# Mutating a nanobody against a MoaD/ThiS family protein

The nanobody covered an exposed strand, the loop before it and the side of a neighboring helix on its target, a MoaD/ThiS family protein from Lactobacillaceae. All structures and effects on binding were computed predictions, not measurements.

Target sequence: MVTVQLRGIAEGRLGVNHIAYDLRLGSKVKDMIKKVVSLDEDLKHNIFNTTLNEPRKLCRVLVNGELAQFNQTLKTTDSVALVGVVTCDG

Starting nanobody: DVQLVESGGGLVQPGGSLRLSCAASESDFAINNWAWYRQGPGEQRELVAVIFSKGTMGYADSVKGRFTISRDNAKNMVYLLMSNLRPEDTAVYYCNRYKAGPWGQGTQVTVSS

Here is the predicted structure of the unmutated complex.
Amino acid sequence: MVTVQLRGIAEGRLGVNHIAYDLRLGSKVKDMIKKVVSLDEDLKHNIFNTTLNEPRKLCRVLVNGELAQFNQTLKTTDSVALVGVVTCDG
Amino acid sequence: DVQLVESGGGLVQPGGSLRLSCAASESDFAINNWAWYRQGPGEQRELVAVIFSKGTMGYADSVKGRFTISRDNAKNMVYLLMSNLRPEDTAVYYCNRYKAGPWGQGTQVTVSS
């Protein structure tokens, strides 16, 4: 398990600030994003490009405080935040 | 529709623990997502924890690391284990399907020295 902090649109749609993610479901950042957005259909539409089966270019994830690549591998010791990309509009 | 009975609230000292229970009369309990909400005096009801049908759990910042949500699909029960309670956790606590209403009467939790 890794704890994923939610900010921006993910926080707003899901109503919670943290999600427990099981790395056995996929250890890459993009796998985590796919799982989190699957919890809400509007969130999925806003963050994930279902045609290309990948997160939208402007989706941002921080791992240990630094911007992560979507193919980056997560570990249980990592500090992970899904921050989204368009937070200025509310 | 669904009938919800919240229980387990009470008066507890700061730093204490309580376990809330929610009995839900619903044939589709296992496929639904369940949540705990709370409403403090003069405040709007806020979501504090969610457990999804496939087991993913989520928490608000205010309770992360202190509260644990769980479910028992065989008994149609949802639980909230609250640890290290603070006076700001004082509220009426409600369970329901995630992002659903209407609401039951809830269970009062009061954290006071």
């Amino acid at each position: 398990m890794v704890t994923v902090q939610l900010r921006g649109i993910a926080e707003g749609r899901l109503g919670v600030n943290h999600i427990a993610y099981d790395l056995r479901l996929g250890s890459k950042v993009k796998d985590m994003i796919k799982k989190v957005v699957s919890l809400d259909e509007d969130l999925k539409h806003n963050i994930f490009n279902t045609t290309l089966n990948e997160p939208r270019k402007l989706c941002r994830v921080l791992v240990n405080g630094e911007l992560a690549q979507f193919n980056q591998t997560l570990k249980t010791t990592d500090s992970v935040a899904l921050v989204g990309v368009v937070t200025c509009d509310g | 529709d669904v009938q919800l009975v919240e229980s387990g609230g009470g008066l507890v000292q700061p730093g204490g623990s309580l376990r809330l229970s929610c009995a839900a009369s619903e044939s589709d309990f296992a496929i639904n997502n369940w949540a705990w909400y709370r409403q403090g005096p003069g405040e709007q009801r806020e979501l504090v924890a969610v457990i999804f049908s496939k087991g993913t759990m989520g928490y608000a910042d205010s309770v992360k690391g202190r509260f644990t949500i769980s479910r028992d699909n065989a008994k149609n029960m949802v639980y909230l284990l609250m640890s290290n309670l603070r006076p700001e956790d004082t509220a009426v606590y409600y369970c329901n399907r995630y992002k659903a209403g209407p609401w039951g009467q809830g269970t009062q939790v009061t954290v006071s020295s």

Numbering is sequential along each chain, without an antibody scheme. In the binder's second complementarity-determining region (CDR2), Met57 and Tyr59 made backbone hydrogen bonds with the target strand at Asn17, His18 and Ala20. Binder Leu47 and Val50 covered target Val16, while CDR3 reached target Arg13, Leu14 and Asp40. Each variant was made from the parent sequence, meaning the best nanobody so far.

## Gly58 to Ala and Tyr98 to Gln

In CDR2, Gly58 grazed target Val16, His18 and Ile19; in CDR3, Tyr98 lay against target Leu14 and hydrogen-bonded to its backbone. The predicted effect of replacing them was strongly negative. No reliable pose emerged, perhaps because a methyl group crowded the strand or the ring's packing was missed.

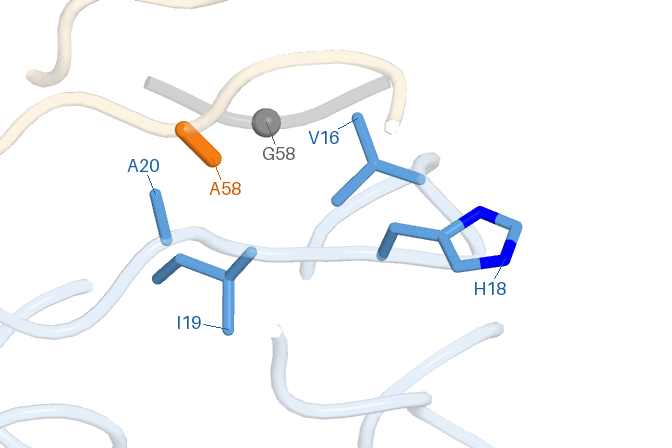
Gly58 to Ala near target Val16, His18 and Ile19, with the old residue gray, the new orange and the target blue. Each close-up shows one of several predicted models, with close polar atoms joined by dashes; the text follows the consensus of the predictions, so the two can differ.

## Gly58 to Leu and Lys99 to Arg

Gly58 sat beside the target strand, and Lys99 in CDR3 formed a salt bridge with target Asp40 and a hydrogen bond to the Arg13 backbone. The mutations were predicted to destabilize the complex greatly. The binder's placement became uncertain; leucine may have needed more room than the strand allowed.

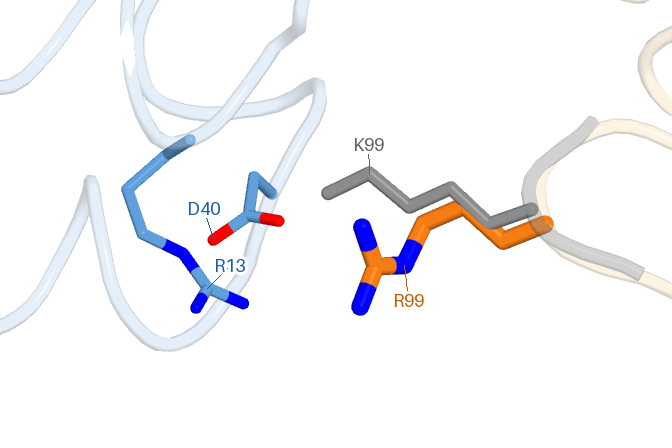
Lys99 to Arg near target Arg13 and Asp40, with the variant superimposed on the parent pose.

## Phe52 to Tyr and Lys99 to Arg

Phe52 in CDR2 rested on Leu39 of the target helix, while Lys99 paired with target Asp40. These conservative mutations were predicted to impair binding severely. Without a dependable pose, neither the added hydroxyl nor the bulkier cation could be blamed.

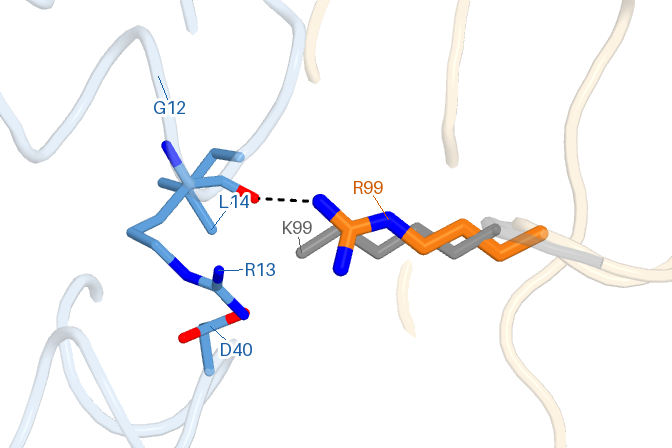
Lys99 to Arg beside target Arg13, Leu14 and Asp40.

## Thr56 to Ala and Tyr98 to His

Thr56 in CDR2 contacted target Ile19, and Tyr98 covered target Leu14. Shrinking both had a large negative predicted effect. No convincing complex formed, possibly because less nonpolar surface could be buried.

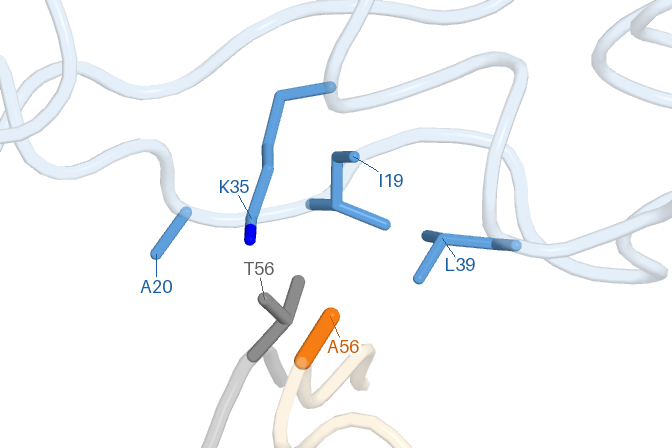
Thr56 to Ala among target Ile19, Ala20, Lys35 and Leu39.

## Phe52 to Ile and Met57 to Leu

Phe52 touched target Leu39, and Met57 paired its backbone with target Ala20. This variant was predicted to bind far more weakly and had no trustworthy pose. Both replacements were hydrophobic, suggesting that hydrophobicity alone was insufficient.

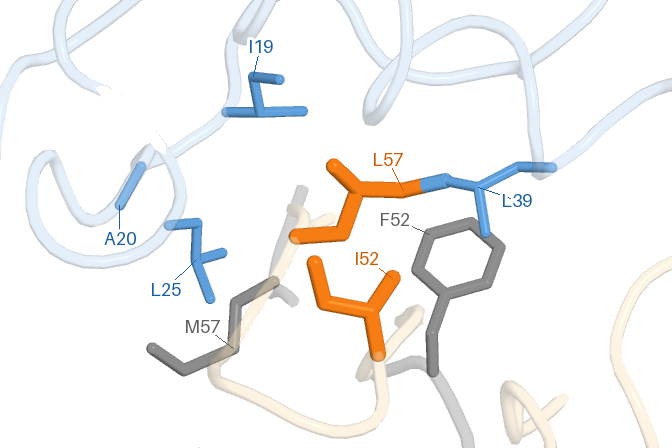
Phe52 to Ile and Met57 to Leu near target Ile19, Ala20 and Leu39.

## Phe52 to Met and Tyr59 to Ser

Phe52 met target Leu39, while Tyr59 made backbone bonds with target Asn17 and His18. Removing both rings was predicted to destabilize the complex sharply, leaving its geometry unresolved. Serine can make the same backbone bonds, so those did not explain the result.

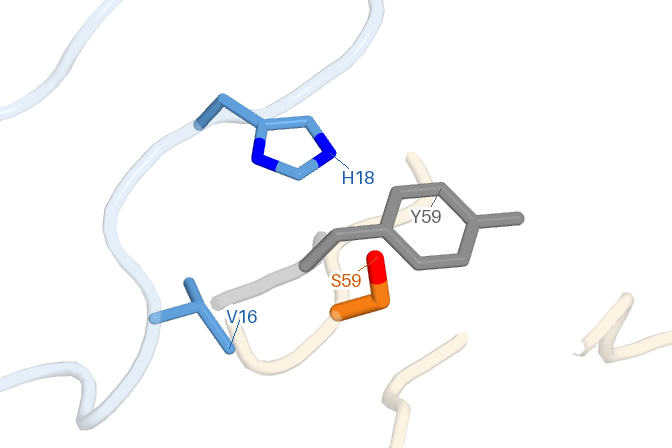
Tyr59 to Ser beside target Val16 and His18.

## Phe52 to Asn and Lys54 to Tyr

Both CDR2 residues faced the target helix, Phe52 against Leu39 and Lys54 just reaching Lys35. The predicted effect was positive, and this variant became the parent sequence.

Asn52 kept the Leu39 contact and hydrogen-bonded to the backbone of target Lys35, while Tyr54 lay across target Lys35 and Ser38. Binder Asn33 gained bonds to the target backbone at Ser38 and Leu39, although binder Thr56 loosened from target Ile19. An amide suited to backbone bonding and a ring replacing a positive charge near Lys35 may both have helped.

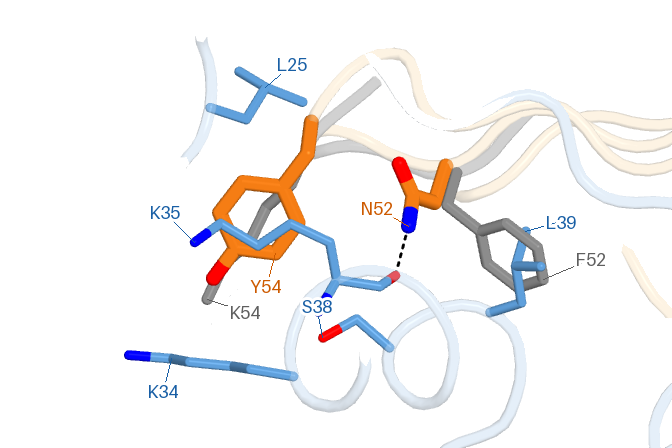
Phe52 to Asn and Lys54 to Tyr near target Lys35, Ser38 and Leu39, with the old binder superimposed on the new pose.

## Asn33 to Ser and Ile51 to Lys

Asn33 in CDR1 bonded to the backbone of target Ser38 and Leu39; Ile51 in CDR2 only brushed the latter. The pair was predicted to impair binding greatly, and no clear pose remained. Serine may have been too short, or lysine may have disturbed the nanobody's own packing.

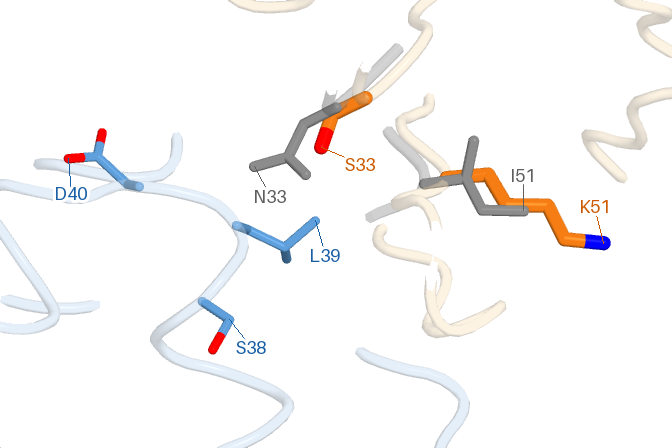
Asn33 to Ser and Ile51 to Lys near target Ser38, Leu39 and Asp40.

## Asn52 to Val and Tyr54 to Gly

Asn52 bonded to the backbone of target Lys35, and Tyr54 covered Lys35 and Ser38. Replacing them had a strongly negative predicted effect. Val52 still touched target Leu39 but lacked the hydrogen bond, Gly54 scarcely reached the target, and binder Asn33 lost both its bonds. These contacts along the helix probably supported one another.

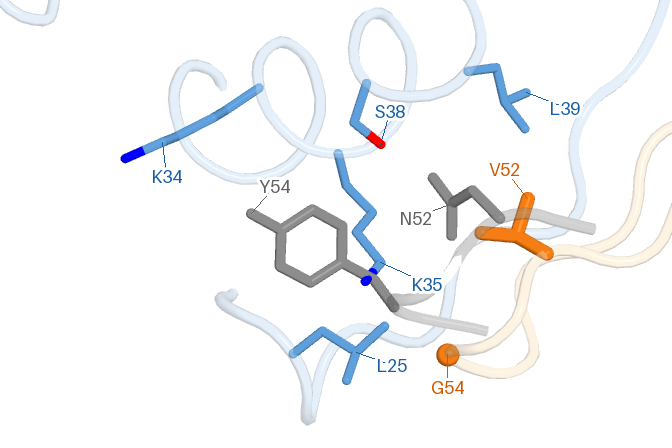
Asn52 to Val and Tyr54 to Gly beside target Lys35, Ser38 and Leu39.

## Thr56 to Ile and Lys99 to Ala

Thr56 sat loosely in a largely nonpolar hollow between the target's strand and helix, and Lys99 paired with target Asp40. The complex was predicted to be much less stable. No pose was reliable, but leaving Asp40 without its charged partner was a plausible cause.

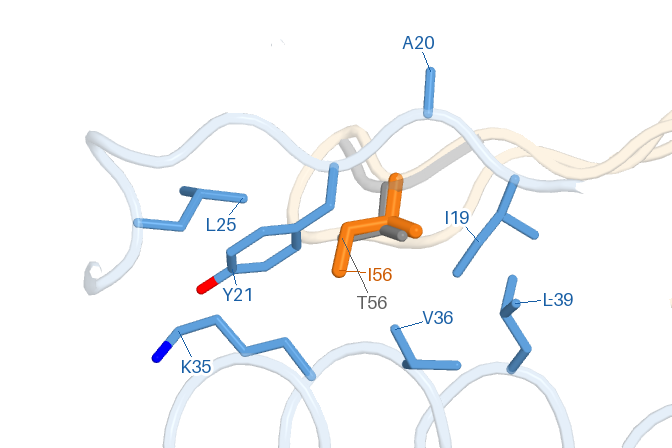
Thr56 to Ile among target Ile19, Tyr21, Lys35, Val36 and Leu39.

## Thr56 to Gly and Tyr98 to Phe

Thr56 skimmed the hollow, while Tyr98 now bonded to the backbone of target Arg13 and Leu14 and touched Leu14, Leu39 and Asp40. The mutations were predicted to impair binding heavily, with no settled placement. Either a more flexible CDR2 or the missing tyrosine hydroxyl could have been responsible.

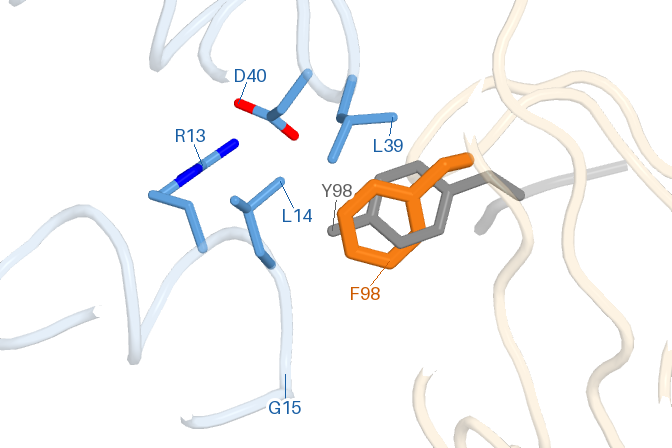
Tyr98 to Phe near target Arg13, Leu14, Leu39 and Asp40.

## Thr56 to Val and Met57 to Gln

Thr56 made only glancing contacts, and Met57 touched target Met1 and Ala20. These mutations were predicted to stabilize the complex, and both entered the parent sequence.

Val56 nestled against target Tyr21, Lys35 and Val36, while Gln57 preserved the backbone bond to target Ala20. Valine has threonine's shape with a methyl in place of the hydroxyl, which likely suited the nonpolar hollow, although its contribution was not separated from glutamine's.

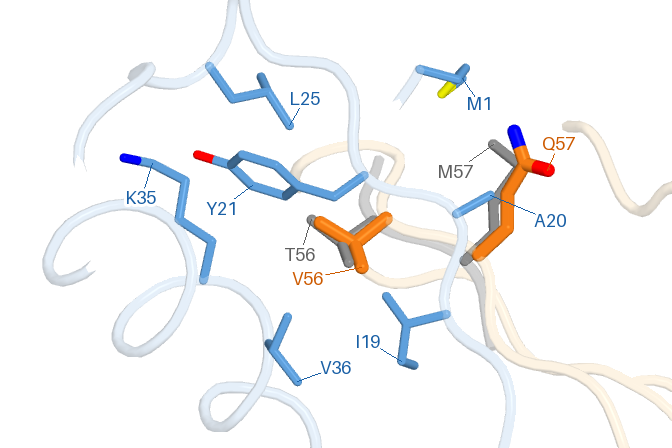
Thr56 to Val and Met57 to Gln near target Ala20, Tyr21, Lys35 and Val36.

## Asn52 to Phe and Tyr54 to Lys

Asn52 now hydrogen-bonded to target Lys35 and Ser38, and Tyr54 lay against both. Restoring the starting residues had a negative predicted effect. Phe52 retained only the contact with target Leu39. Lys54 made its own hydrogen bonds to the helix, but these apparently did not compensate for the lost amide and tyrosine ring.

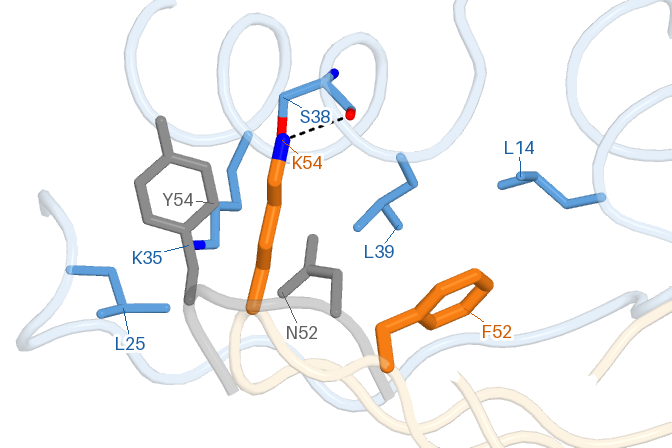
Asn52 to Phe and Tyr54 to Lys beside target Lys35, Ser38 and Leu39.

## Tyr54 to Thr and Gln57 to Ile

Tyr54 leaned on the target helix and Gln57 on target Ala20. The mutations were predicted to destabilize the complex markedly. Ile57 kept the backbone bond, but Thr54 hardly reached target Lys35, and binder Asn52 lost its bond there. A weaker hold on the helix probably contributed.

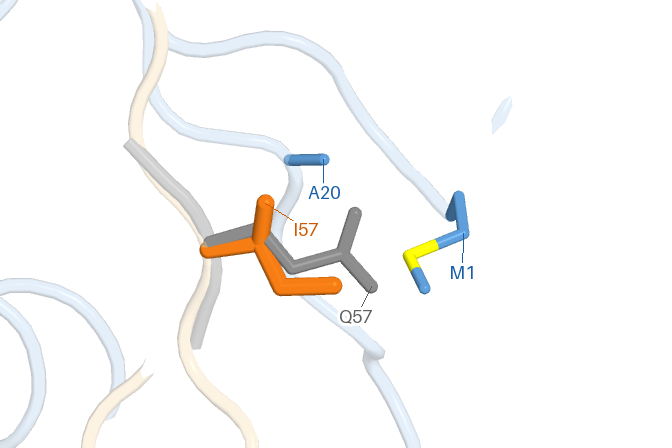
Gln57 to Ile beside target Met1 and Ala20.

## Val56 to Ile and Tyr59 to Leu

Val56 contacted target Tyr21, Lys35 and Val36, while Tyr59 paired with the target strand. The predicted effect was negative. Leu59 maintained the pairing, and Ile56 exchanged target Val36 for Leu25. The longer side chain may have fitted less well, though the contacts offered no clear explanation.

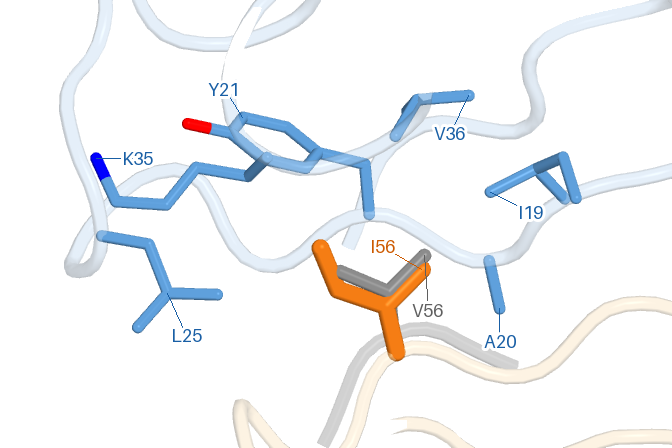
Val56 to Ile among target Tyr21, Leu25, Lys35 and Val36.

## Val50 to Gly and Gly58 to Val

In CDR2, Val50 spanned target Val16 and Leu39, and Gly58 lay close to the strand. Swapping them was predicted to impair binding severely and gave no credible pose. All three replacements of Gly58 had ended this way, consistent with limited space, although each came with a second mutation.

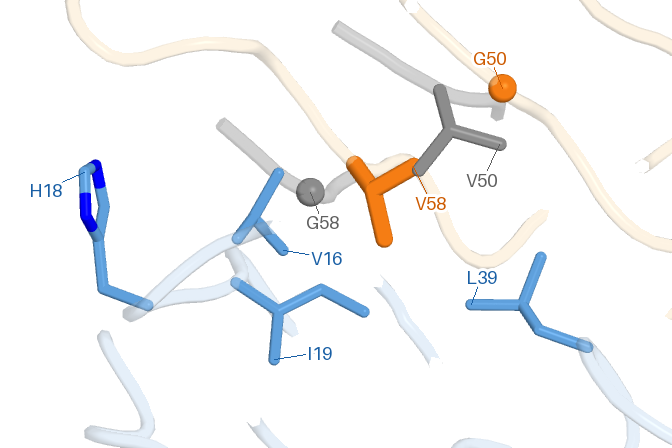
Val50 to Gly and Gly58 to Val near target Val16, His18, Ile19 and Leu39.

## Asn33 to Ser and Tyr54 to Leu

Asn33 touched target Leu39, and Tyr54 covered target Lys35 and Ser38. The smaller residues were predicted to destabilize the complex. Ser33 made only faint contact and Leu54 reached Lys35 alone, suggesting poorer coverage of the helix.

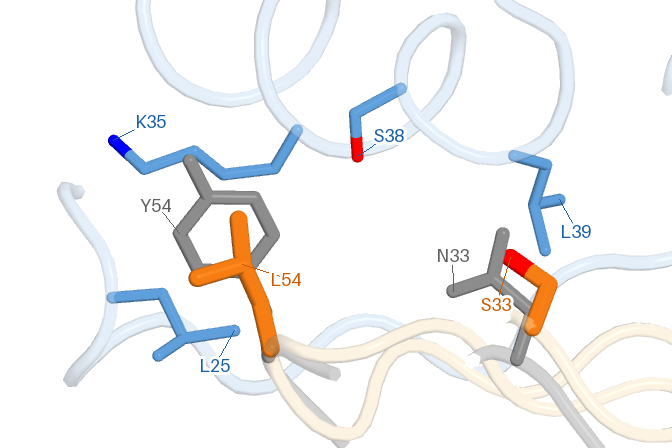
Asn33 to Ser and Tyr54 to Leu near target Lys35, Ser38 and Leu39.

## Tyr98 to Lys and Ala100 to Gly

Tyr98 contacted target Leu14 and Leu39, whereas Ala100, also in CDR3, had no lasting target contact. The mutations were predicted to improve binding and were kept.

Lys98 formed a salt bridge with target Asp40, while binder Lys99 lost its own, and binder Asn33 regained its bond to target Ser38. Position 98 may have presented the charge at a better angle. Gly100 made no persistent contact but could have helped the loop adjust.

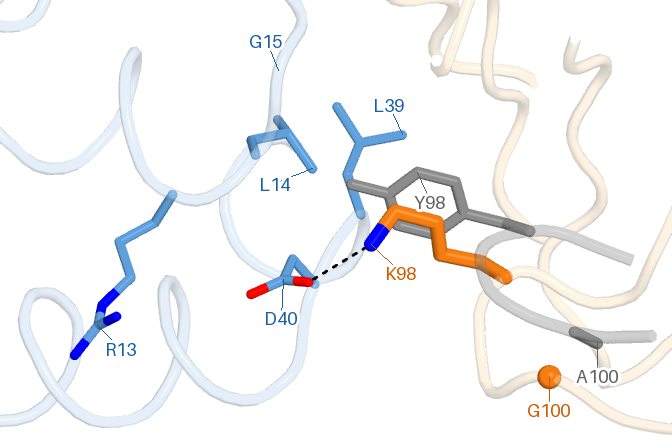
Tyr98 to Lys and Ala100 to Gly near target Leu14, Leu39 and Asp40.

## What the target wants from a binder

The last variant was the best overall, carrying Phe52 to Asn, Lys54 to Tyr, Thr56 to Val, Met57 to Gln, Tyr98 to Lys and Ala100 to Gly. It was predicted to bind far better than the starting nanobody, with moderate confidence in the modelled interface.

Final nanobody: DVQLVESGGGLVQPGGSLRLSCAASESDFAINNWAWYRQGPGEQRELVAVINSYGVQGYADSVKGRFTISRDNAKNMVYLLMSNLRPEDTAVYYCNRKKGGPWGQGTQVTVSS

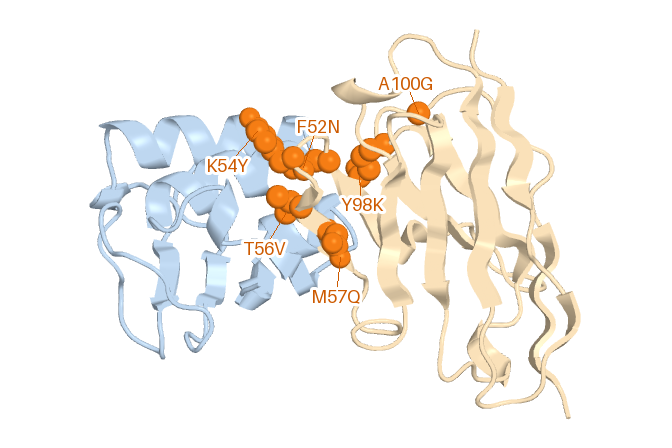
The final complex, with the target pale blue, the binder pale orange and the mutated side chains as orange spheres.

The predictions favored a binder that paired with the target strand through the backbone at positions 57 and 59, with glycine between them and nonpolar Leu47 and Val50 over target Val16. Along the target helix, they favored hydrogen-bonding amides at binder positions 33 and 52, a tyrosine ring at 54 against target Lys35, and a compact hydrophobic valine at 56. A CDR3 lysine met target Asp40 in every parent sequence, finally from position 98 alongside Gly100.

The predictions disfavored variants that added a side chain at binder position 58, shortened 33, 50 or 54, or made 56 smaller or larger than valine. Variants with a hydrophobic residue in place of Asn52, or Gln, His or Phe at 98, also fared worse. Because mutations always came in pairs, each preference at a single position remains an inference.